A tryptophan set in a helix was the most distinctive residue of the site, offering a broad, flat ring for a binder to lean on. It belonged to the target, a bacterial metallopeptidase family protein, possibly represented here by a single domain.

Target sequence: MEREEFDLIVEQCWNELPEEWKKELEEANISYEIIDLATNEIAAKAGTSPWNLLGLFSGVPKTVRHKGFEPMAFPDRITVFRLPIMSRVFDIENLRKTIKHVLYHEIGHYFGLSEDELRQAQGDPL

Starting nanobody: QVQLQESGGGLVQAGGSLRLSCAGSGRTLSRYVMAWFRQAPGKEREFVSSIKRDDGSTVYRDSVKGRFTIARDNAANAVYLQMNSLKPEDTAVYYCAAKEPGSLYAYWGQGTQVTVSS

The predicted pose of the binder on its target:
Amino acid sequence: MEREEFDLIVEQCWNELPEEWKKELEEANISYEIIDLATNEIAAKAGTSPWNLLGLFSGVPKTVRHKGFEPMAFPDRITVFRLPIMSRVFDIENLRKTIKHVLYHEIGHYFGLSEDELRQAQGDPL
Amino acid sequence: QVQLQESGGGLVQAGGSLRLSCAGSGRTLSRYVMAWFRQAPGKEREFVSSIKRDDGSTVYRDSVKGRFTIARDNAANAVYLQMNSLKPEDTAVYYCAAKEPGSLYAYWGQGTQVTVSS
Repeated sequence: MEREEFDLIVEQCWNELPEEWKKELEEANISYEIIDLATNEIAAKAGTSPWNLLGLFSGVPKTVRHKGFEPMAFPDRITVFRLPIMSRVFDIENLRKTIKHVLYHEIGHYFGLSEDELRQAQGDPL
Repeated sequence: QVQLQESGGGLVQAGGSLRLSCAGSGRTLSRYVMAWFRQAPGKEREFVSSIKRDDGSTVYRDSVKGRFTIARDNAANAVYLQMNSLKPEDTAVYYCAAKEPGSLYAYWGQGTQVTVSS
């Protein structure tokens, strides 16, 4: 699958997110990016290896955004890692499900959800 | 173009071991990302493990990490899955699959049954 086709599918999955989430992310100036593979440094900070890192939220969670931190805001991004995802999927439907799962997971970290809460929410679009 | 044939499945007691083999013909497997998938009755097919073409790095689903080992043998034109400490939840049909980097898995074997009894 060409990189451009993968990118279009991620865009489609992003647009299919719950409207409440899309509105909040836009207001918070949080966007996504697509990178082929994490560096060793990035993956280690996430507690894993590059080929096991499918997505990442980089930024300040909602729960701490207004707690007196001055505007030293980093660029807030949700990163989708193409090659690890492609290593795990076997067809287009499975690819879409995997991308949606990754997006839900990383956006959930922005909202401050626990791993258990994220697991419960992934079968229920808000 | 490449054809894959799995072997080594069977019935094994919980705690036992099996070694699955995936033989390639038509093309060398060294050009592909190789993976194992599995599917239990009534469940979706799921990723088990992969081995990269370029650097030989391996990836495992969390539930098999530390118990399963994927290996490539270019001389035999084969890929293996060593499965140790088998559990009843590992019962499934195991599929060998191949893809070119950046593509979906286009080449599949017929599958081999693994049954783990308690």

Residues were numbered sequentially along each chain, with no antibody numbering scheme. However believable, the structures and binding changes described here were all computed, not measured. Each variant was made from the reference, meaning the best design so far, and compared with it.

## Variant 1: S103W

S103W, in the binder's CDR3, sent computed binding down. A small hydroxyl side chain became a bulky indole, but neither the starting design nor the variant could be placed reliably on the target, so contacts could not explain the loss.

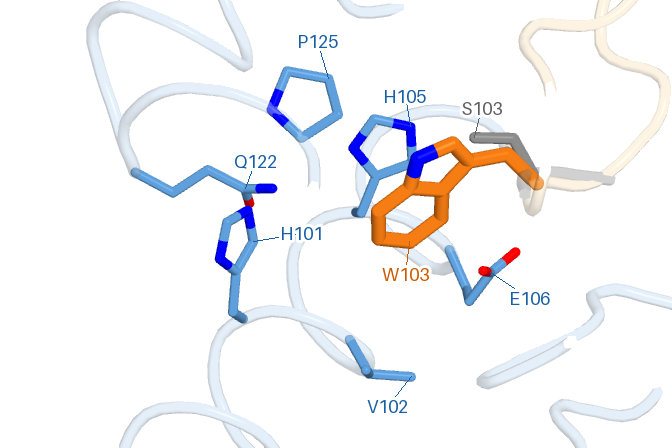
S103W, with the old binder laid onto the new pose, showing the old side chain in gray, the new one in orange and target residues including H101, H105 and E106 in blue. Each close-up shows one of several predicted models, with close polar atoms joined by dashes; only those that persist from model to model count as bonds in the text.

## Variant 2: V33T

With V33T in CDR1, computed binding stayed about level. Threonine kept valine's branched shape while exchanging a methyl for a hydroxyl, and the binder's placement remained uncertain.

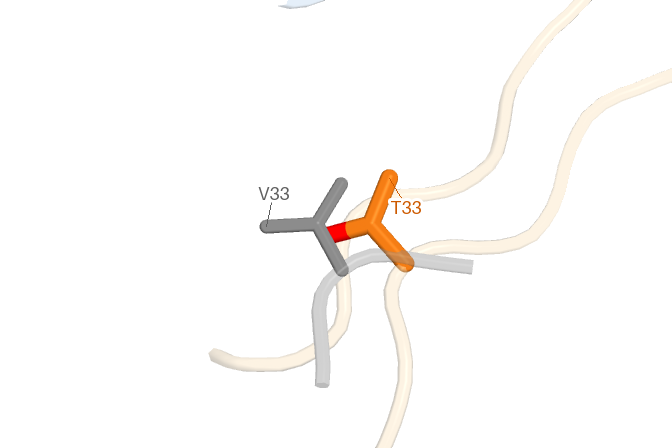
V33T, with no target residue near enough to draw.

## Variant 3: L104V

The CDR3 mutation L104V lowered computed binding. Valine is hydrophobic like leucine but shorter, so lost reach was a possible cause, though there was no dependable pose to check.

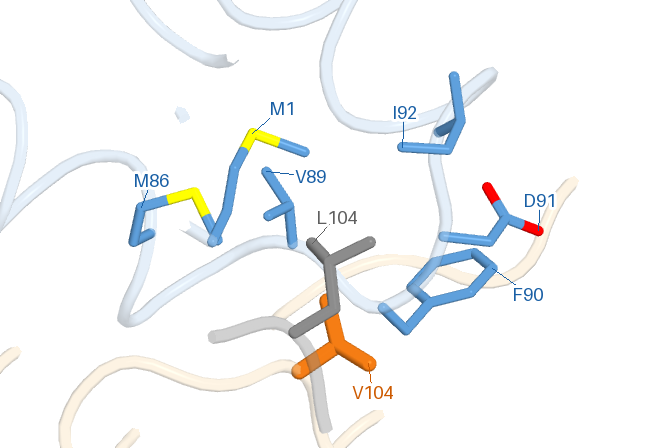
L104V among target residues including M86, V89 and I92.

## Variant 4: G102F

G102F made little difference to computed binding. It put an aromatic ring in place of a flexible CDR3 glycine without settling how the binder sat on the target.

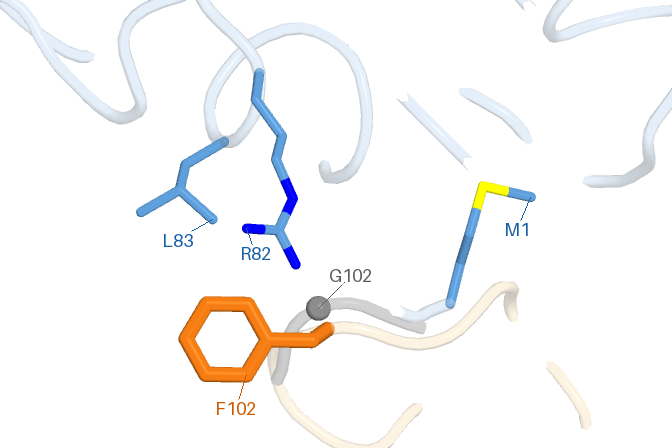
G102F with target M1, R82 and L83.

## Variant 5: L104P

After L104P, computed binding fell. Proline removed leucine's projecting side chain and restricted the CDR3 backbone. Either could have mattered, but the complex was too uncertain to tell.

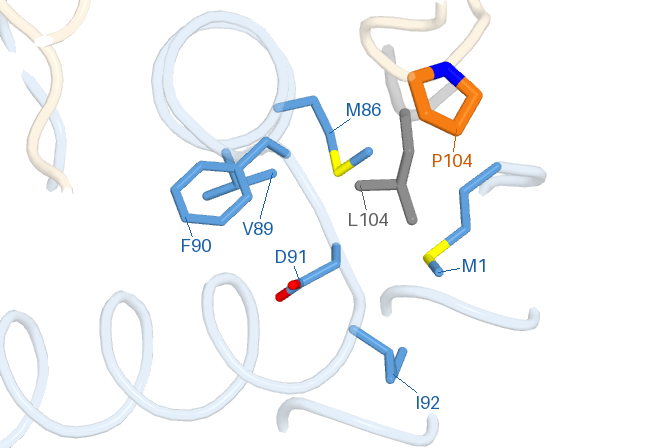
L104P near target residues including M86, V89 and F90.

## Variant 6: L104I

L104I took computed binding down, again without a trustworthy pose. Isoleucine matches leucine in size but branches nearer the backbone. Together with valine and proline, it suggested that this position depended on leucine's particular shape.

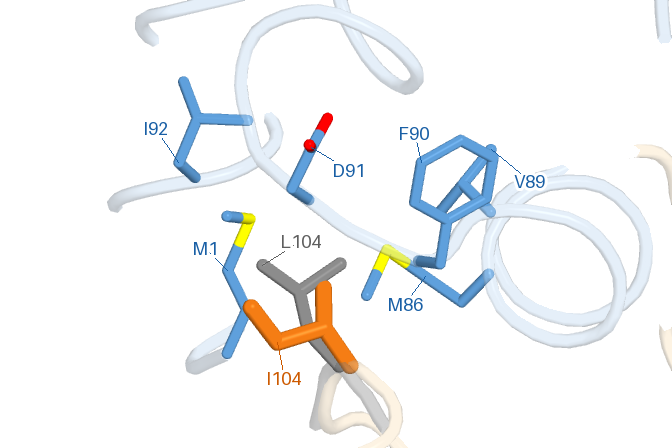
L104I beside target residues including V89, D91 and I92.

## Variant 7: K99F

K99F, at the start of CDR3, reduced computed binding. A flexible, positively charged side chain gave way to a hydrophobic ring, with no reliable contacts to account for the result. The starting design remained the reference.

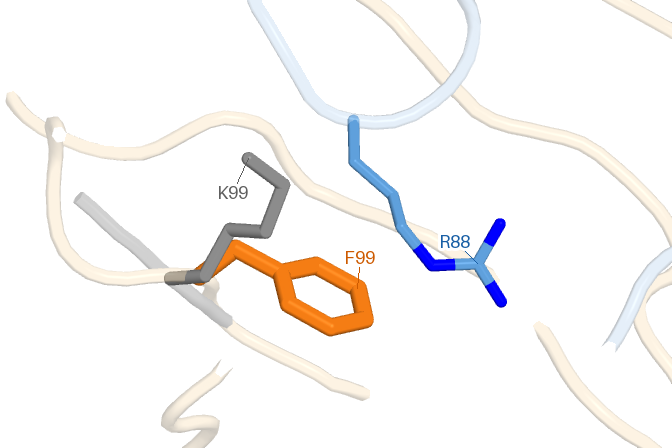
K99F and target R88, with the old binder overlaid on the new pose.

## Variant 8: K52T

With K52T in CDR2, computed binding went up sharply, and this variant became the reference. A credible pose emerged, in which binder T52 rested against target W51. The short threonine probably let CDR2 approach the indole ring, where a long, charged lysine may have been hard to accommodate.

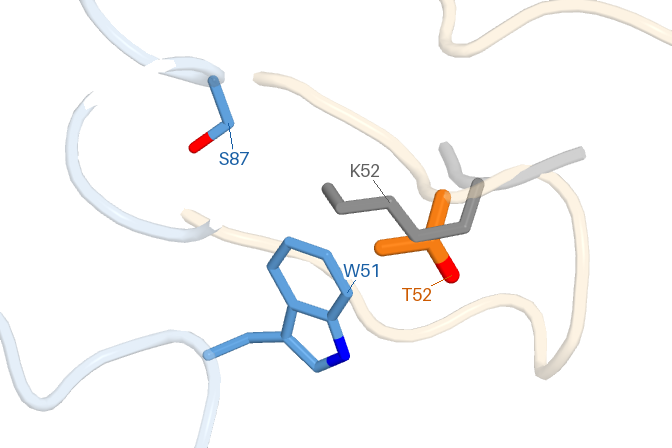
K52T with target W51 and S87.

## Variant 9: Y105M

Y105M, in CDR3, brought computed binding down. The tyrosine had lain against target S87 and V89 and hydrogen-bonded to the S87 backbone, whereas methionine made no lasting contact.

The surrounding interface shifted too. Binder F37 lost target R88 and V89, and binder R45 lost target F90. New contacts from binder A35, S50 and V59, to target F90, the S87 backbone and R88 respectively, apparently did not compensate.

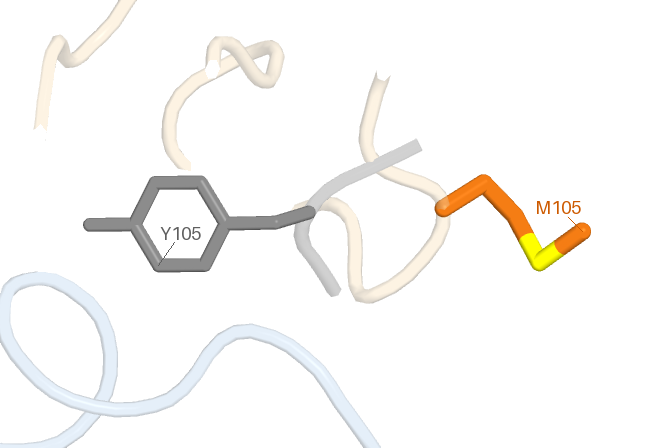
Y105M, with the old binder superimposed on the new pose and no target residue close enough to show.

## Variant 10: T58I

T58I left computed binding essentially unchanged and was not kept. This CDR2 threonine had only grazed target N52, and isoleucine found no steady partner, as might be expected at the edge of an interface. Binder L104 picked up target M1 without evident benefit.

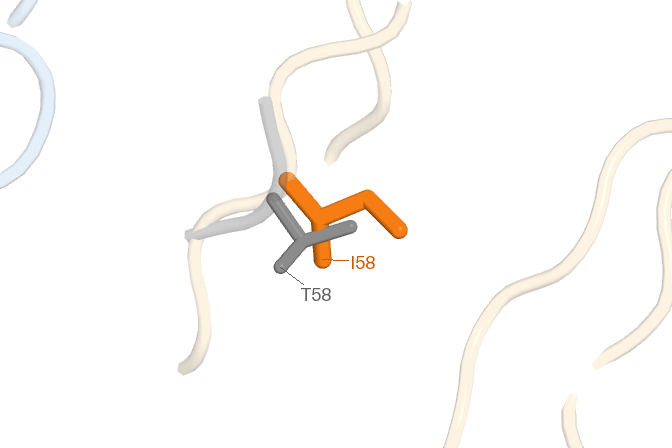
T58I, with no target residue within drawing range.

## Variant 11: V33T

V33T, now made alongside K52T, raised computed binding and was carried into the reference. Neither valine nor threonine held a steady contact with the target, so the effect was probably indirect. Binder D54 came against target W51, while target V89 gained binder L104 and lost binder F37.

The more polar side chain may have adjusted how the neighbouring loops sat. The same mutation had been neutral in the starting design, so its value appeared to depend on K52T.

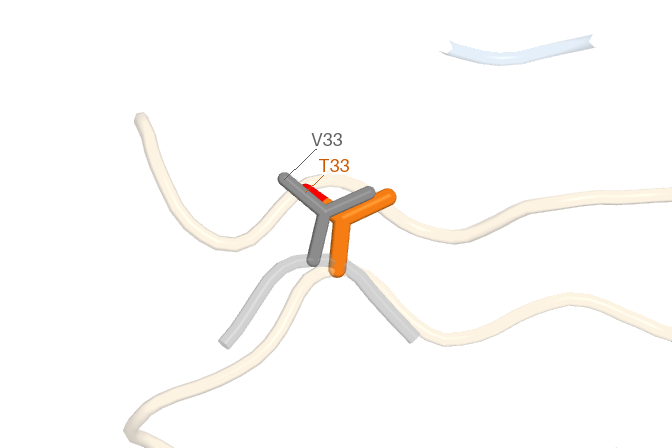
V33T, without any target residue close enough to appear.

## Variant 12: G102A

G102A scarcely moved computed binding, so glycine stayed. Both residues formed a backbone-to-backbone hydrogen bond with target M1, an interaction that needed no side chain and tolerated the added methyl.

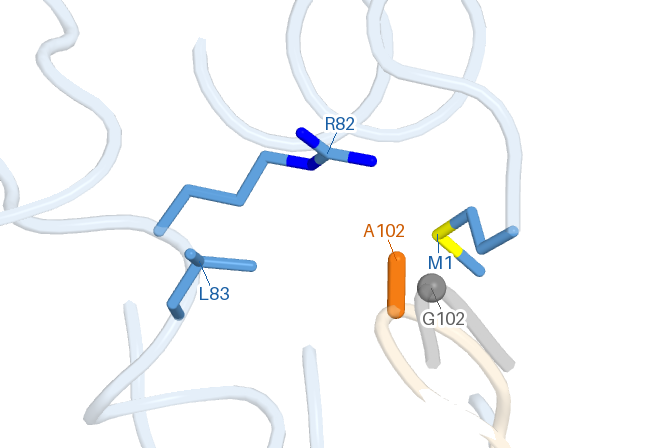
G102A beside target M1, R82 and L83.

## Variant 13: Y105E

Y105E drove computed binding steeply down. Glutamate kept neither tyrosine's packing against target S87 nor its hydrogen bond to that backbone, and binder F37 and R45 let go of target R88 and F90, respectively.

Binder A35 met target F90 instead, and binder S50 and D55 gained hydrogen bonds to target S87 and W51. The rearrangement resembled that with methionine, and the cost of stripping water from a carboxylate may have added to the loss of the ring.

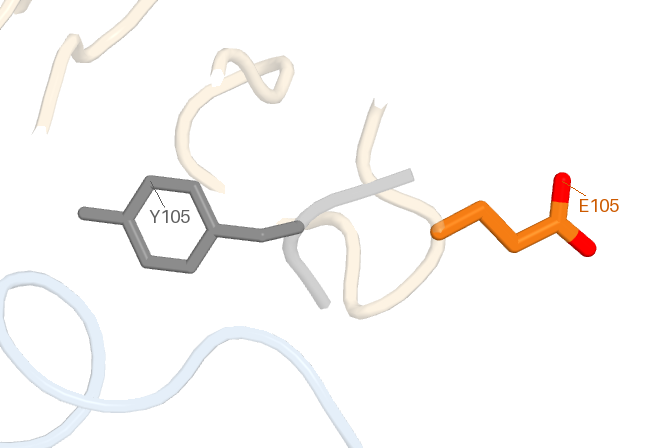
Y105E, with the old binder laid over the new pose and no target residue near enough to draw.

## Variant 14: Y105F

With Y105F, computed binding held about steady, and the reference kept tyrosine. Phenylalanine still pressed against target S87 but lacked the hydroxyl to bond with its backbone, a role that binder S50 took up. Binder L104 traded target I92 for F90, and the backbone of binder T58 hydrogen-bonded to target N52.

The S50 bond had also appeared with methionine and glutamate, so the aromatic ring seemed to be what set this variant apart from them.

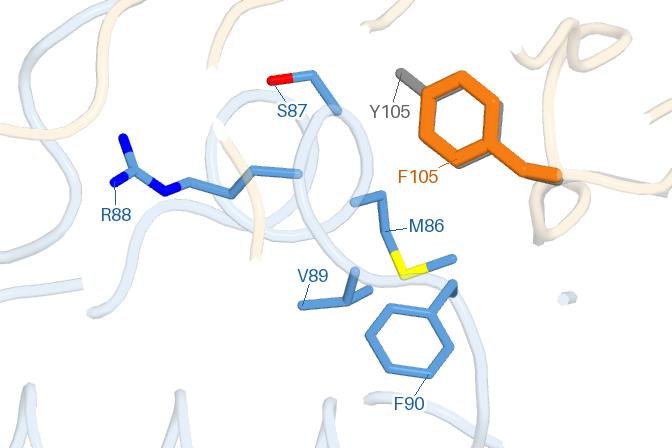
Y105F alongside target residues M86 through F90.

## Variant 15: D55R

The CDR2 charge reversal D55R pushed computed binding down. Aspartate had only brushed target W51, and arginine made no stable contact. Elsewhere, binder D54 lost target W51 and binder L104 lost target V89, undoing the contacts gained with V33T. The longer, positive side chain may have disturbed the seating of the loop.

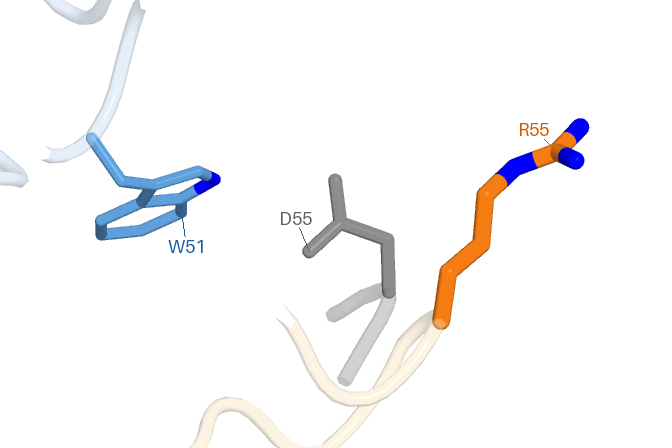
D55R with target W51.

## Variant 16: G102Y

G102Y produced no clear change in computed binding and was not adopted. Tyrosine lay against target R82 and L83, but the backbone hydrogen bond to target M1 disappeared. Binder T58 gained a hydrogen bond from its backbone to target N52, while binder L104 lost target I92. The gains and losses plausibly cancelled.

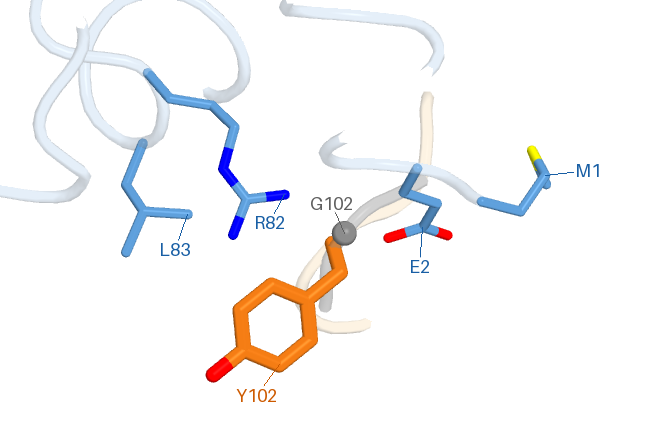
G102Y with target M1, E2, R82 and L83.

## Variant 17: T33I

After T33I in CDR1, computed binding dropped. Isoleucine made glancing contact with target W51, where threonine had had no steady partner, but binder D54 lost that ring and binder L104 lost target V89 and I92. Binder F37 regained target V89, and the binder T58 backbone bonded to target N52. Since threonine outperformed both valine and isoleucine once K52T was present, a small polar residue seemed to suit this position.

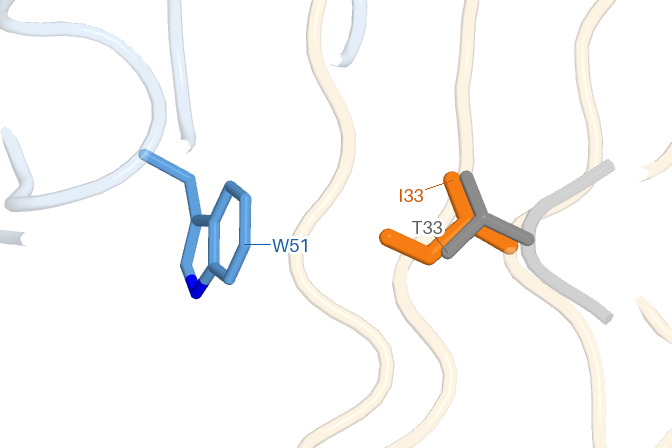
T33I beside target W51.

## The final design

The best design carried K52T and V33T. Its computed binding was far above that of the starting nanobody, and its interface was predicted with moderate confidence.

Final sequence: QVQLQESGGGLVQAGGSLRLSCAGSGRTLSRYTMAWFRQAPGKEREFVSSITRDDGSTVYRDSVKGRFTIARDNAANAVYLQMNSLKPEDTAVYYCAAKEPGSLYAYWGQGTQVTVSS

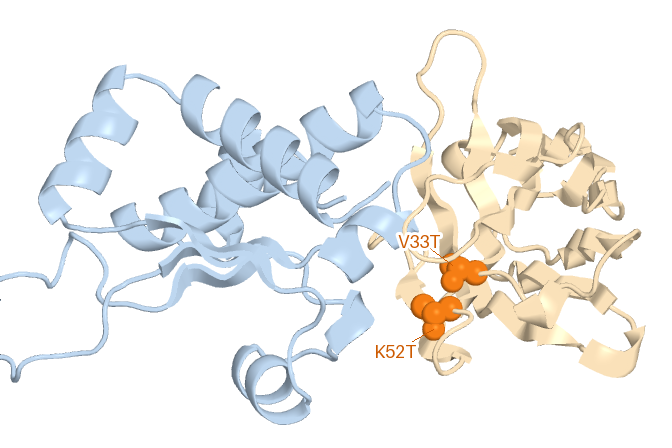
The whole final complex, with the target pale blue, the binder pale orange and the side chains changed by V33T and K52T as orange spheres.

## What the predictions favored

Around target W51, the predictions favored compact CDR2 side chains, with binder T52, D54, S57 and V59 gathered against the tryptophan. Threonine in place of lysine at 52 gave the largest gain, and threonine at 33 then appeared to help indirectly.

Along target M86 to I92, they favored hydrophobic and aromatic partners: leucine at binder 104, and tyrosine or phenylalanine at 105. The binder's framework also took part, with F37 and F47 against target R88, and F37, R45 and W108 around target F90. Binder E44 formed a salt bridge with target K97, and binder D62 touched target P125, though no framework position was varied. Binder positions 58 and 102 tolerated the mutations tried without gaining from them.

The binder choices to avoid, by these predictions, were long positive side chains at 52 or 55, isoleucine at 33, and loss of the ring at 105, especially to glutamate. Phenylalanine at 99 and valine, proline or isoleucine at 104 were also disfavored, although they were tried only while the pose was still uncertain.